# Exploring a minibinder against deoxycytidylate deaminase

The target, deoxycytidylate deaminase: MTELKRDQAWWDRHFLGVAKAVANASKDPSTKIGAIIVRPDRSEVSQGYNGFPKGIADTAERLNDRDQKLELVIHGEENALLKAHENVSGCTMYVWPLFSCAKCALKIIQSGITRVVSPPATQERWKASYEKAMALYDEAGVAYTFIEGEI

The starting minibinder, 63 residues long: FLEGMSPDRRVLFFKARANLGRNIRSEIEFFEHQSGGNPTEEILEGFLRRVIFLIDHFKRQFQ

Backbone model:
Amino acid sequence: MTELKRDQAWWDRHFLGVAKAVANASKDPSTKIGAIIVRPDRSEVSQGYNGFPKGIADTAERLNDRDQKLELVIHGEENALLKAHENVSGCTMYVWPLFSCAKCALKIIQSGITRVVSPPATQERWKASYEKAMALYDEAGVAYTFIEGEI
Amino acid sequence: FLEGMSPDRRVLFFKARANLGRNIRSEIEFFEHQSGGNPTEEILEGFLRRVIFLIDHFKRQFQ
Repeated sequence: MTELKRDQAWWDRHFLGVAKAVANASKDPSTKIGAIIVRPDRSEVSQGYNGFPKGIADTAERLNDRDQKLELVIHGEENALLKAHENVSGCTMYVWPLFSCAKCALKIIQSGITRVVSPPATQERWKASYEKAMALYDEAGVAYTFIEGEI
Repeated sequence: FLEGMSPDRRVLFFKARANLGRNIRSEIEFFEHQSGGNPTEEILEGFLRRVIFLIDHFKRQFQ
């Protein structure tokens, strides 16, 4: 009798799809980012999307002024980490639609996450930050997997 | 190549090479999942593009 099993690729697409759904909650007018942290047993730890912290008003002036927005926004990855409320060592983070910036990579490494999954790191405007993030992950031993195609 | 590299840079090189191997293994597993052993041209080209991207990043890190 053959046991029905789903391989890592199946789960990676599934959870990247969850991160995509999480991103829809973001109020950012430019780029909506969703992140989810998942345990080795495929249970969820936490979710996060980019936005202002709780207690900071989401006014149209702030959201539509790039300088004010960037001063106030917490990244989806950062929010997922802050909401974890437990040790996430050995977990996987799924991020949609972008790869890690260098600053988030440092926090992800410090948290003990061992693998990051996202769409390909091909956005030209972020190339330098993505290369820094990949170099940091390489030094720390954090794996990264890119999932192409429709989620 | 390694003979001209400082001890600290050699540590980074071997760590990066190990992580490259881990990442490529994941790409092979994904490719096999997508193809079921009979890839379309699009699936094969996507796989090659991603592996080349990983290798190019590694090369630039230690050029």

The site centres on a target strand, A143 to I147, which offers both hydrophobic side chains and backbone groups for hydrogen bonding. Flanking it are a helix bearing M134 and the acidic E131, D138 and E139, and another bearing A9, W10 and R13. The binder lays two helices across this surface.

All structures and outcomes here come from computer prediction, with nothing measured in an experiment. Each variant makes one change to the template, the best design so far, and that change is carried forward only if it improves the prediction.

## 1. Q34L

Q: Binder Q34, in helix 1, has no stable contact with the target. What does leucine do here?

A: It is predicted to strengthen binding, and Q34L joins the template. L34 only grazes target R13, so the contacts explain little, though leucine may suit the nonpolar stem of that arginine.

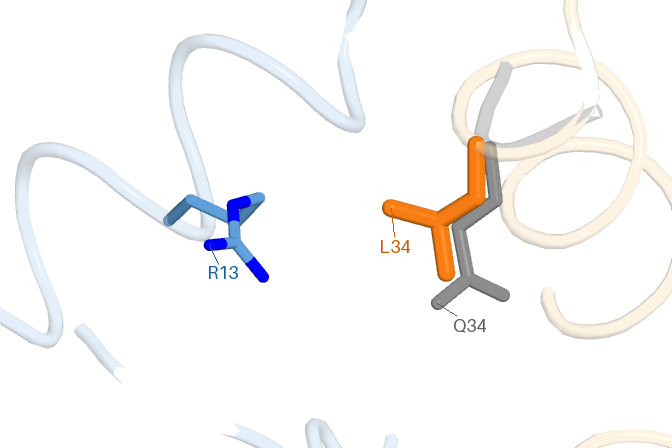
Q34L beside target R13, with the old side chain in gray, the new one in orange and the target in blue. Throughout, dashed lines are the polar contacts of just the one model drawn; the text goes by what most predictions agree on, which may be fewer bonds.

## 2. A16L

Q: Binder A16, in helix 1, rests against target D138. What happens when it grows into leucine?

A: Predicted binding weakens. L16 still meets D138, and binder H57 gains contact with target A135. A bulky hydrophobic group probably fits poorly against this acidic patch.

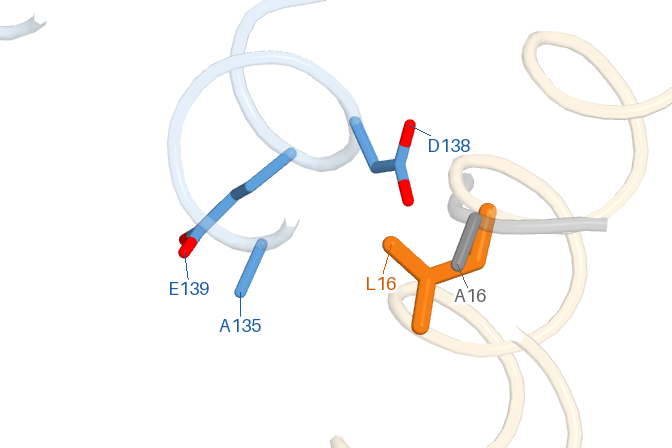
A16L with target A135, D138 and E139.

## 3. R60D

Q: In helix 2, binder R60 forms a salt bridge with target E131. How does reversing the charge with aspartate play out?

A: Predicted binding stays about the same, even though D60 puts a negative charge near E131. The pairing may be exposed to water, which would dampen attraction and repulsion alike.

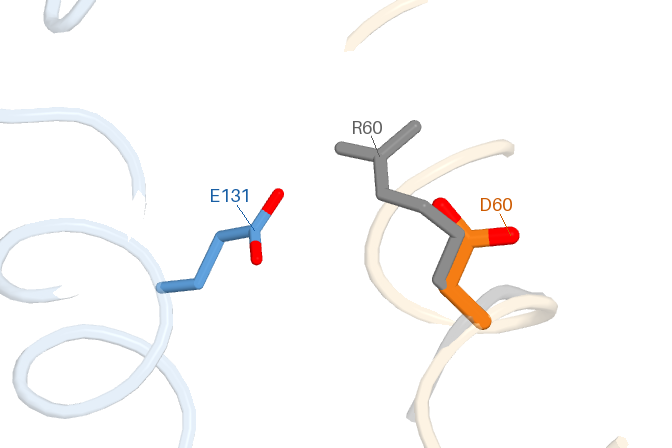
R60D with target E131.

## 4. F30L

Q: Binder F30, in helix 1, lies against target A9, R13 and I147. What follows from a change to leucine?

A: The change is predicted to strengthen binding, so the template takes on F30L. Of those partners, L30 keeps only I147. A smaller hydrophobic side chain may let the helix settle more comfortably, despite touching less.

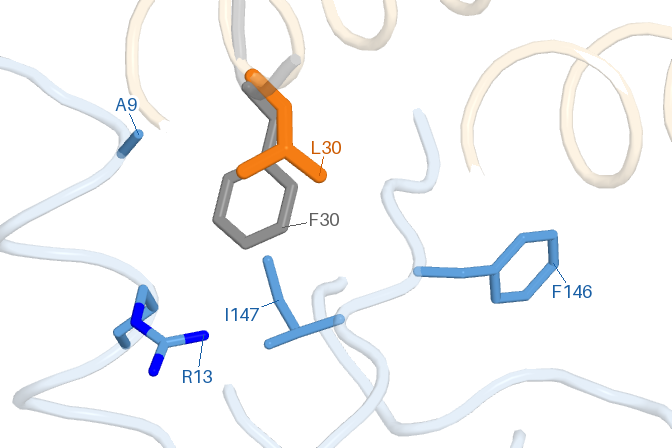
F30L with target A9, R13, F146 and I147.

## 5. F53H

Q: Binder F53, in helix 2, nestles among target A121, M134 and F146. How does histidine compare?

A: There is little difference in predicted binding. H53 keeps A121 and F146 but loses M134. Meanwhile binder E27 gains a hydrogen bond to the backbone of target F146, and binder H57 meets target A135, which may offset the loss.

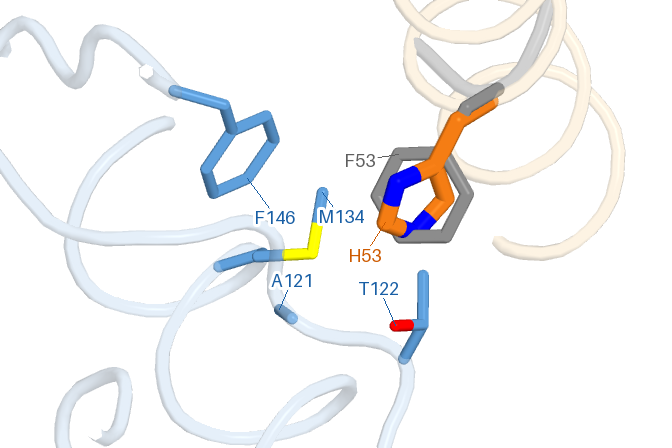
F53H with target A121, T122, M134 and F146.

## 6. S26D

Q: Binder S26, in helix 1, just brushes target T145. What does aspartate bring?

A: It leaves predicted binding essentially unchanged. D26 hydrogen-bonds to target Q8, and binder R22 to the backbone of target T114. These bonds may only repay the cost of stripping water from the charged groups.

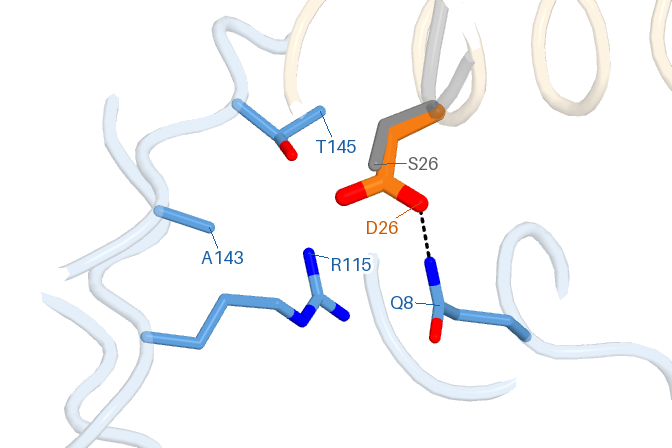
S26D with target Q8, R115, A143 and T145.

## 7. R22P

Q: In the template, binder R22 in helix 1 makes only faint contact with target G141. What is the effect of proline?

A: Proline is predicted to weaken binding greatly. P22 has no lasting target contact, although binder S26 now rests on target T145. Proline lacks the backbone NH that a helix needs, so it probably distorts this central stretch of the interface.

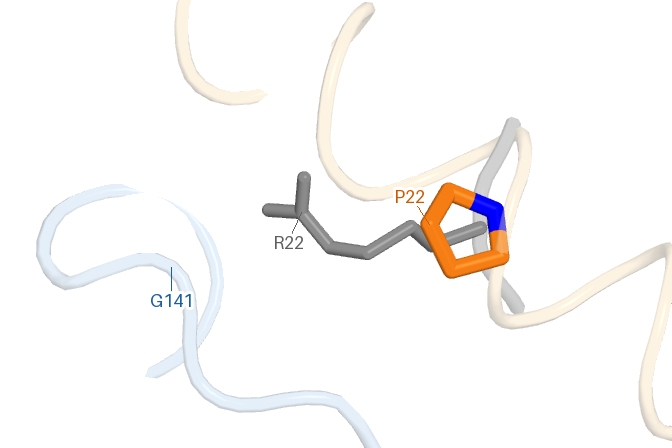
R22P with target G141.

## 8. R60N

Q: What if binder R60, the helix 2 salt-bridge partner of target E131, becomes a neutral asparagine?

A: Predicted binding holds roughly level. N60 has no stable target partner, and binder H57 also loses its hydrogen bond to E131. Together with R60D, this suggests that engaging E131 adds little.

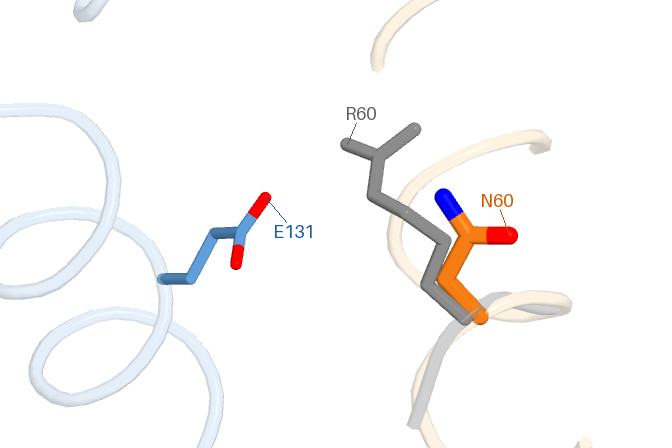
R60N with target E131.

## 9. H57N

Q: Binder H57, in helix 2, hydrogen-bonds to target E131 and D138 and leans on E131 and M134. How does asparagine fare?

A: The variant is predicted to bind about as well as the template. N57 retains only the M134 contact, so the histidine's hydrogen bonds appear dispensable.

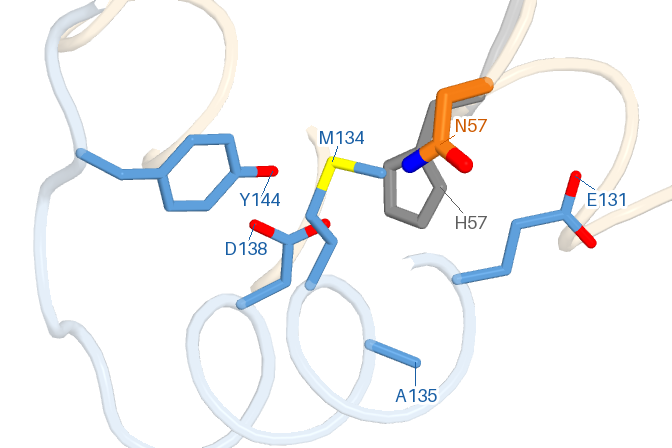
H57N with target E131, M134, A135, D138 and Y144.

## 10. R25Q

Q: Binder R25, in helix 1, has no consistent target partner. What does glutamine do in its place?

A: No real shift in binding is predicted. Q25 also stays clear of the target, which probably explains why removing the charge matters so little.

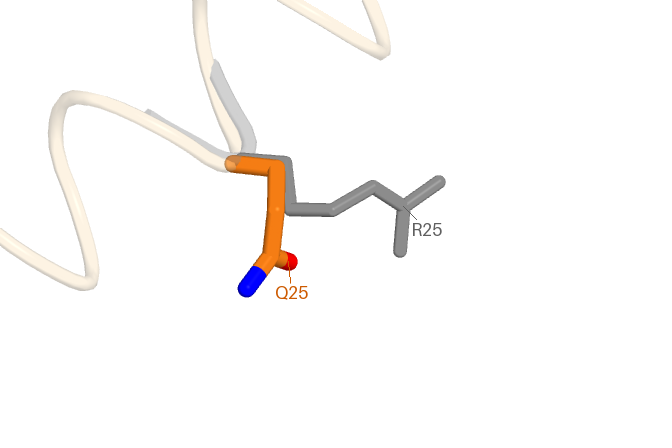
R25Q, with no target residue near enough to draw.

## 11. E27Q

Q: Binder E27, in helix 1, lightly touches target F146. What comes of swapping it for glutamine?

A: Predicted binding strengthens, and E27Q is carried forward. Q27 hydrogen-bonds to the backbone of F146. Binder S26 and L54 settle against target T145 and F146 respectively, while binder N19 loses contact with target G141. An amide can donate a hydrogen bond to a backbone carbonyl, as a carboxylate cannot, which likely suits this strand.

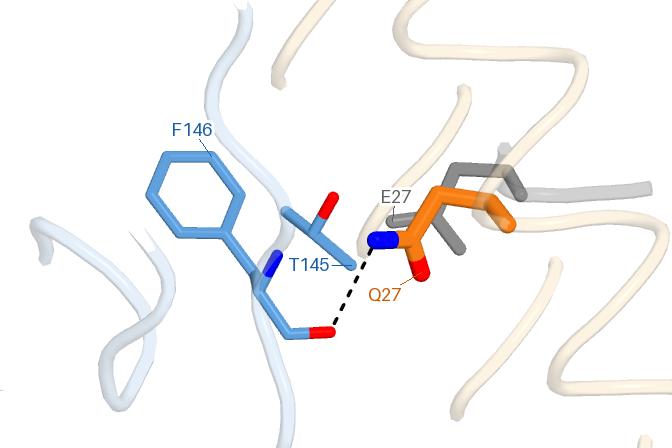
E27Q with target T145 and F146.

## 12. G4S

Q: Binder G4 sits in a loop, without lasting target contact. How does serine affect the design?

A: Its predicted effect on binding is negligible. S4 finds no target partner either, and the loop seems to accept a small side chain.

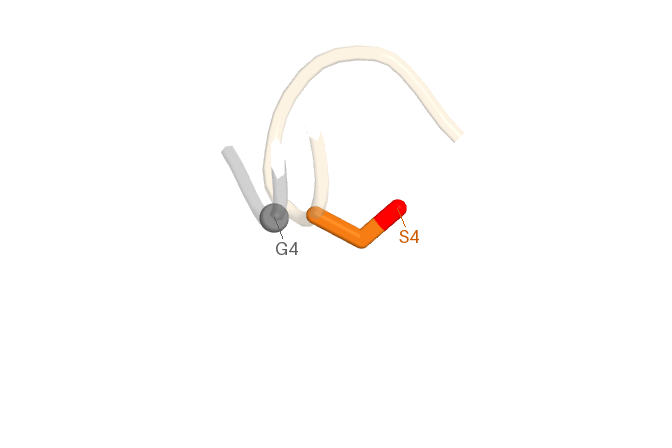
G4S, with no target residue near enough to draw.

## 13. N19W

Q: Binder N19, in helix 1, lies against target D138 and hydrogen-bonds to both D138 and the backbone of target V142. What happens with tryptophan?

A: Binding is predicted to weaken sharply. The variant cannot be placed reliably on the target, so its contacts are unknown. The large ring probably cannot fit where the small amide sits or replace its hydrogen bonds.

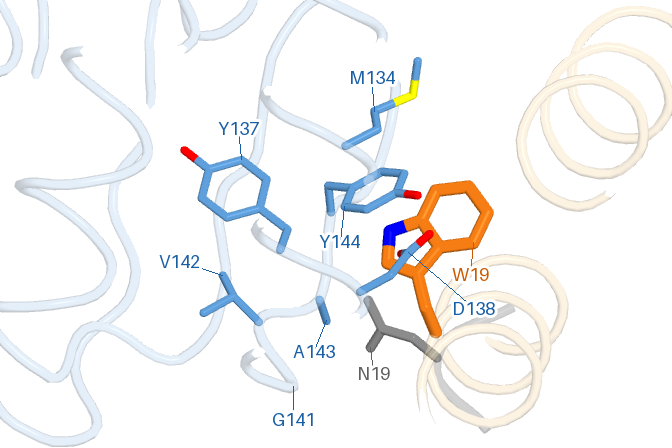
N19W laid onto the template's pose, with target residues including D138, G141, V142 and Y144.

## 14. Q61R

Q: In helix 2, binder Q61 touches target A135 and hydrogen-bonds to target D138. What does arginine do there?

A: Predicted binding scarcely moves. R61 keeps A135, loses the hydrogen bond and forms no salt bridge. Simply putting a positive charge near the acidic helix seems insufficient.

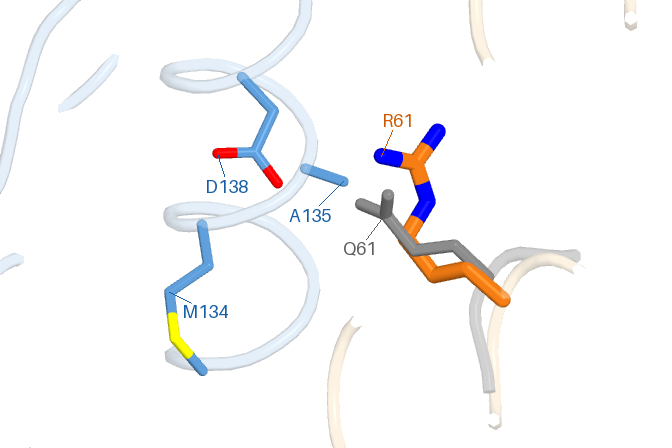
Q61R with target M134, A135 and D138.

## 15. S26G

Q: Binder S26, in helix 1, now rests on target T145. What if glycine removes its side chain?

A: The variant roughly matches the template in predicted binding. G26 only skims T145, and binder N19 regains contact with target G141. As with S26D, the side chain here appears to matter little.

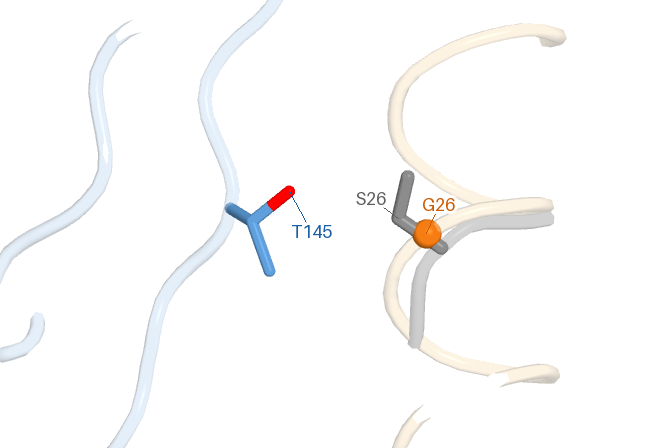
S26G with target T145.

## 16. N19Y

Q: Binder N19 links helix 1 to target D138 and the V142 backbone through hydrogen bonds. How does tyrosine compare?

A: A large loss of binding is predicted, and no trustworthy bound arrangement emerges. Tyrosine's hydroxyl can hydrogen-bond, but it sits at the far end of a ring that, like tryptophan's, is probably too bulky.

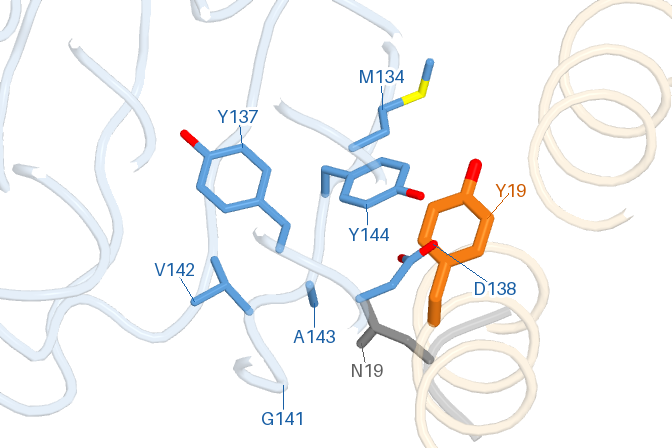
N19Y laid onto the template's pose, with target residues including D138, G141, V142 and Y144.

## 17. N23L

Q: Binder N23, in helix 1, touches target Y144 and hydrogen-bonds to its backbone. What does the similarly sized leucine do?

A: It is predicted to weaken binding. L23 contacts target A143 and Y144, but the hydrogen bond is gone. Binder S26 loses target T145, and binder H57 trades its hydrogen bond to target E131 for simple contact. Leaving the strand's backbone without a polar partner is the likely cost.

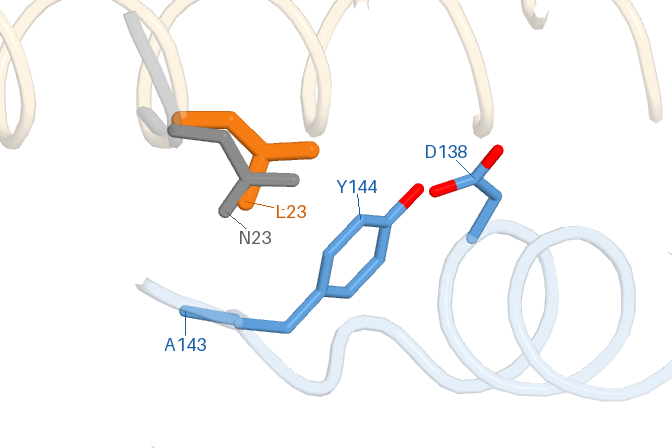
N23L with target D138, A143 and Y144.

## 18. F53L

Q: Binder F53, in helix 2, covers target A121, M134 and F146. What results from a change to leucine?

A: Predicted binding is much the same. L53 keeps M134 and F146 but loses A121, while binder R50 gains contact with target P120. An aromatic ring seems unnecessary here.

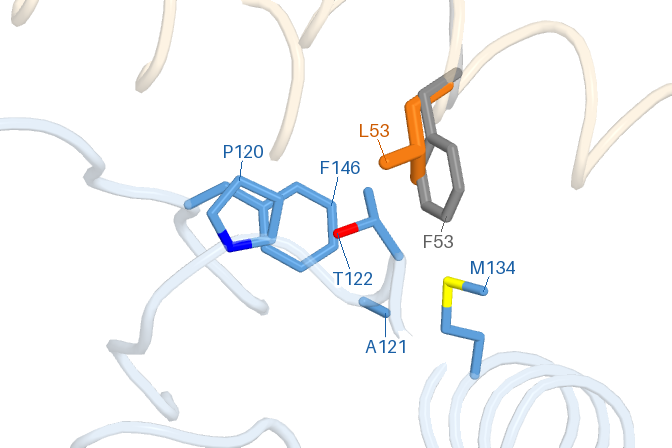
F53L with target P120, A121, T122, M134 and F146.

## The resulting design

The best design combines Q34L, F30L and E27Q, and is predicted to bind far more strongly than the starting minibinder.

Its sequence: FLEGMSPDRRVLFFKARANLGRNIRSQIELFEHLSGGNPTEEILEGFLRRVIFLIDHFKRQFQ

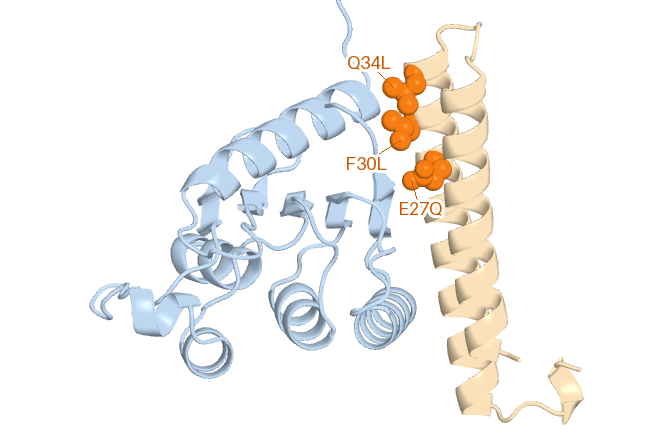
The whole final complex, with the target in pale blue, the binder in pale orange and the changed side chains Q27, L30 and L34 as orange spheres.

## What this target wants from a binder

The predictions favor amide side chains along helix 1 that hydrogen-bond to the target's backbone: binder N19 to target V142, N23 to Y144, and Q27 to F146. N19 also engages target D138 and appears to need its compact size. Further along, leucine is favored at binder positions 30 and 34, against target I147 and R13 respectively.

On helix 2, binder F53 and L54 cover the patch around target M134, Y144 and F146, with histidine or leucine also tolerated at 53. The polar bonds of binder H57, R60 and Q61 appear dispensable, one residue at a time. Binder R49 and R50 pair with target E148, and binder H33 meets target D7, A9 and W10, but no variant tests these residues or L54.

The predictions disfavor large aromatic rings at binder position 19 and proline at 22 most strongly. They also argue against leucine in place of the small A16 or the hydrogen-bonding N23. Overall, they favor an unbroken helix 1 with small or polar side chains near target D138 and the strand's backbone, and leucines toward target I147 and R13.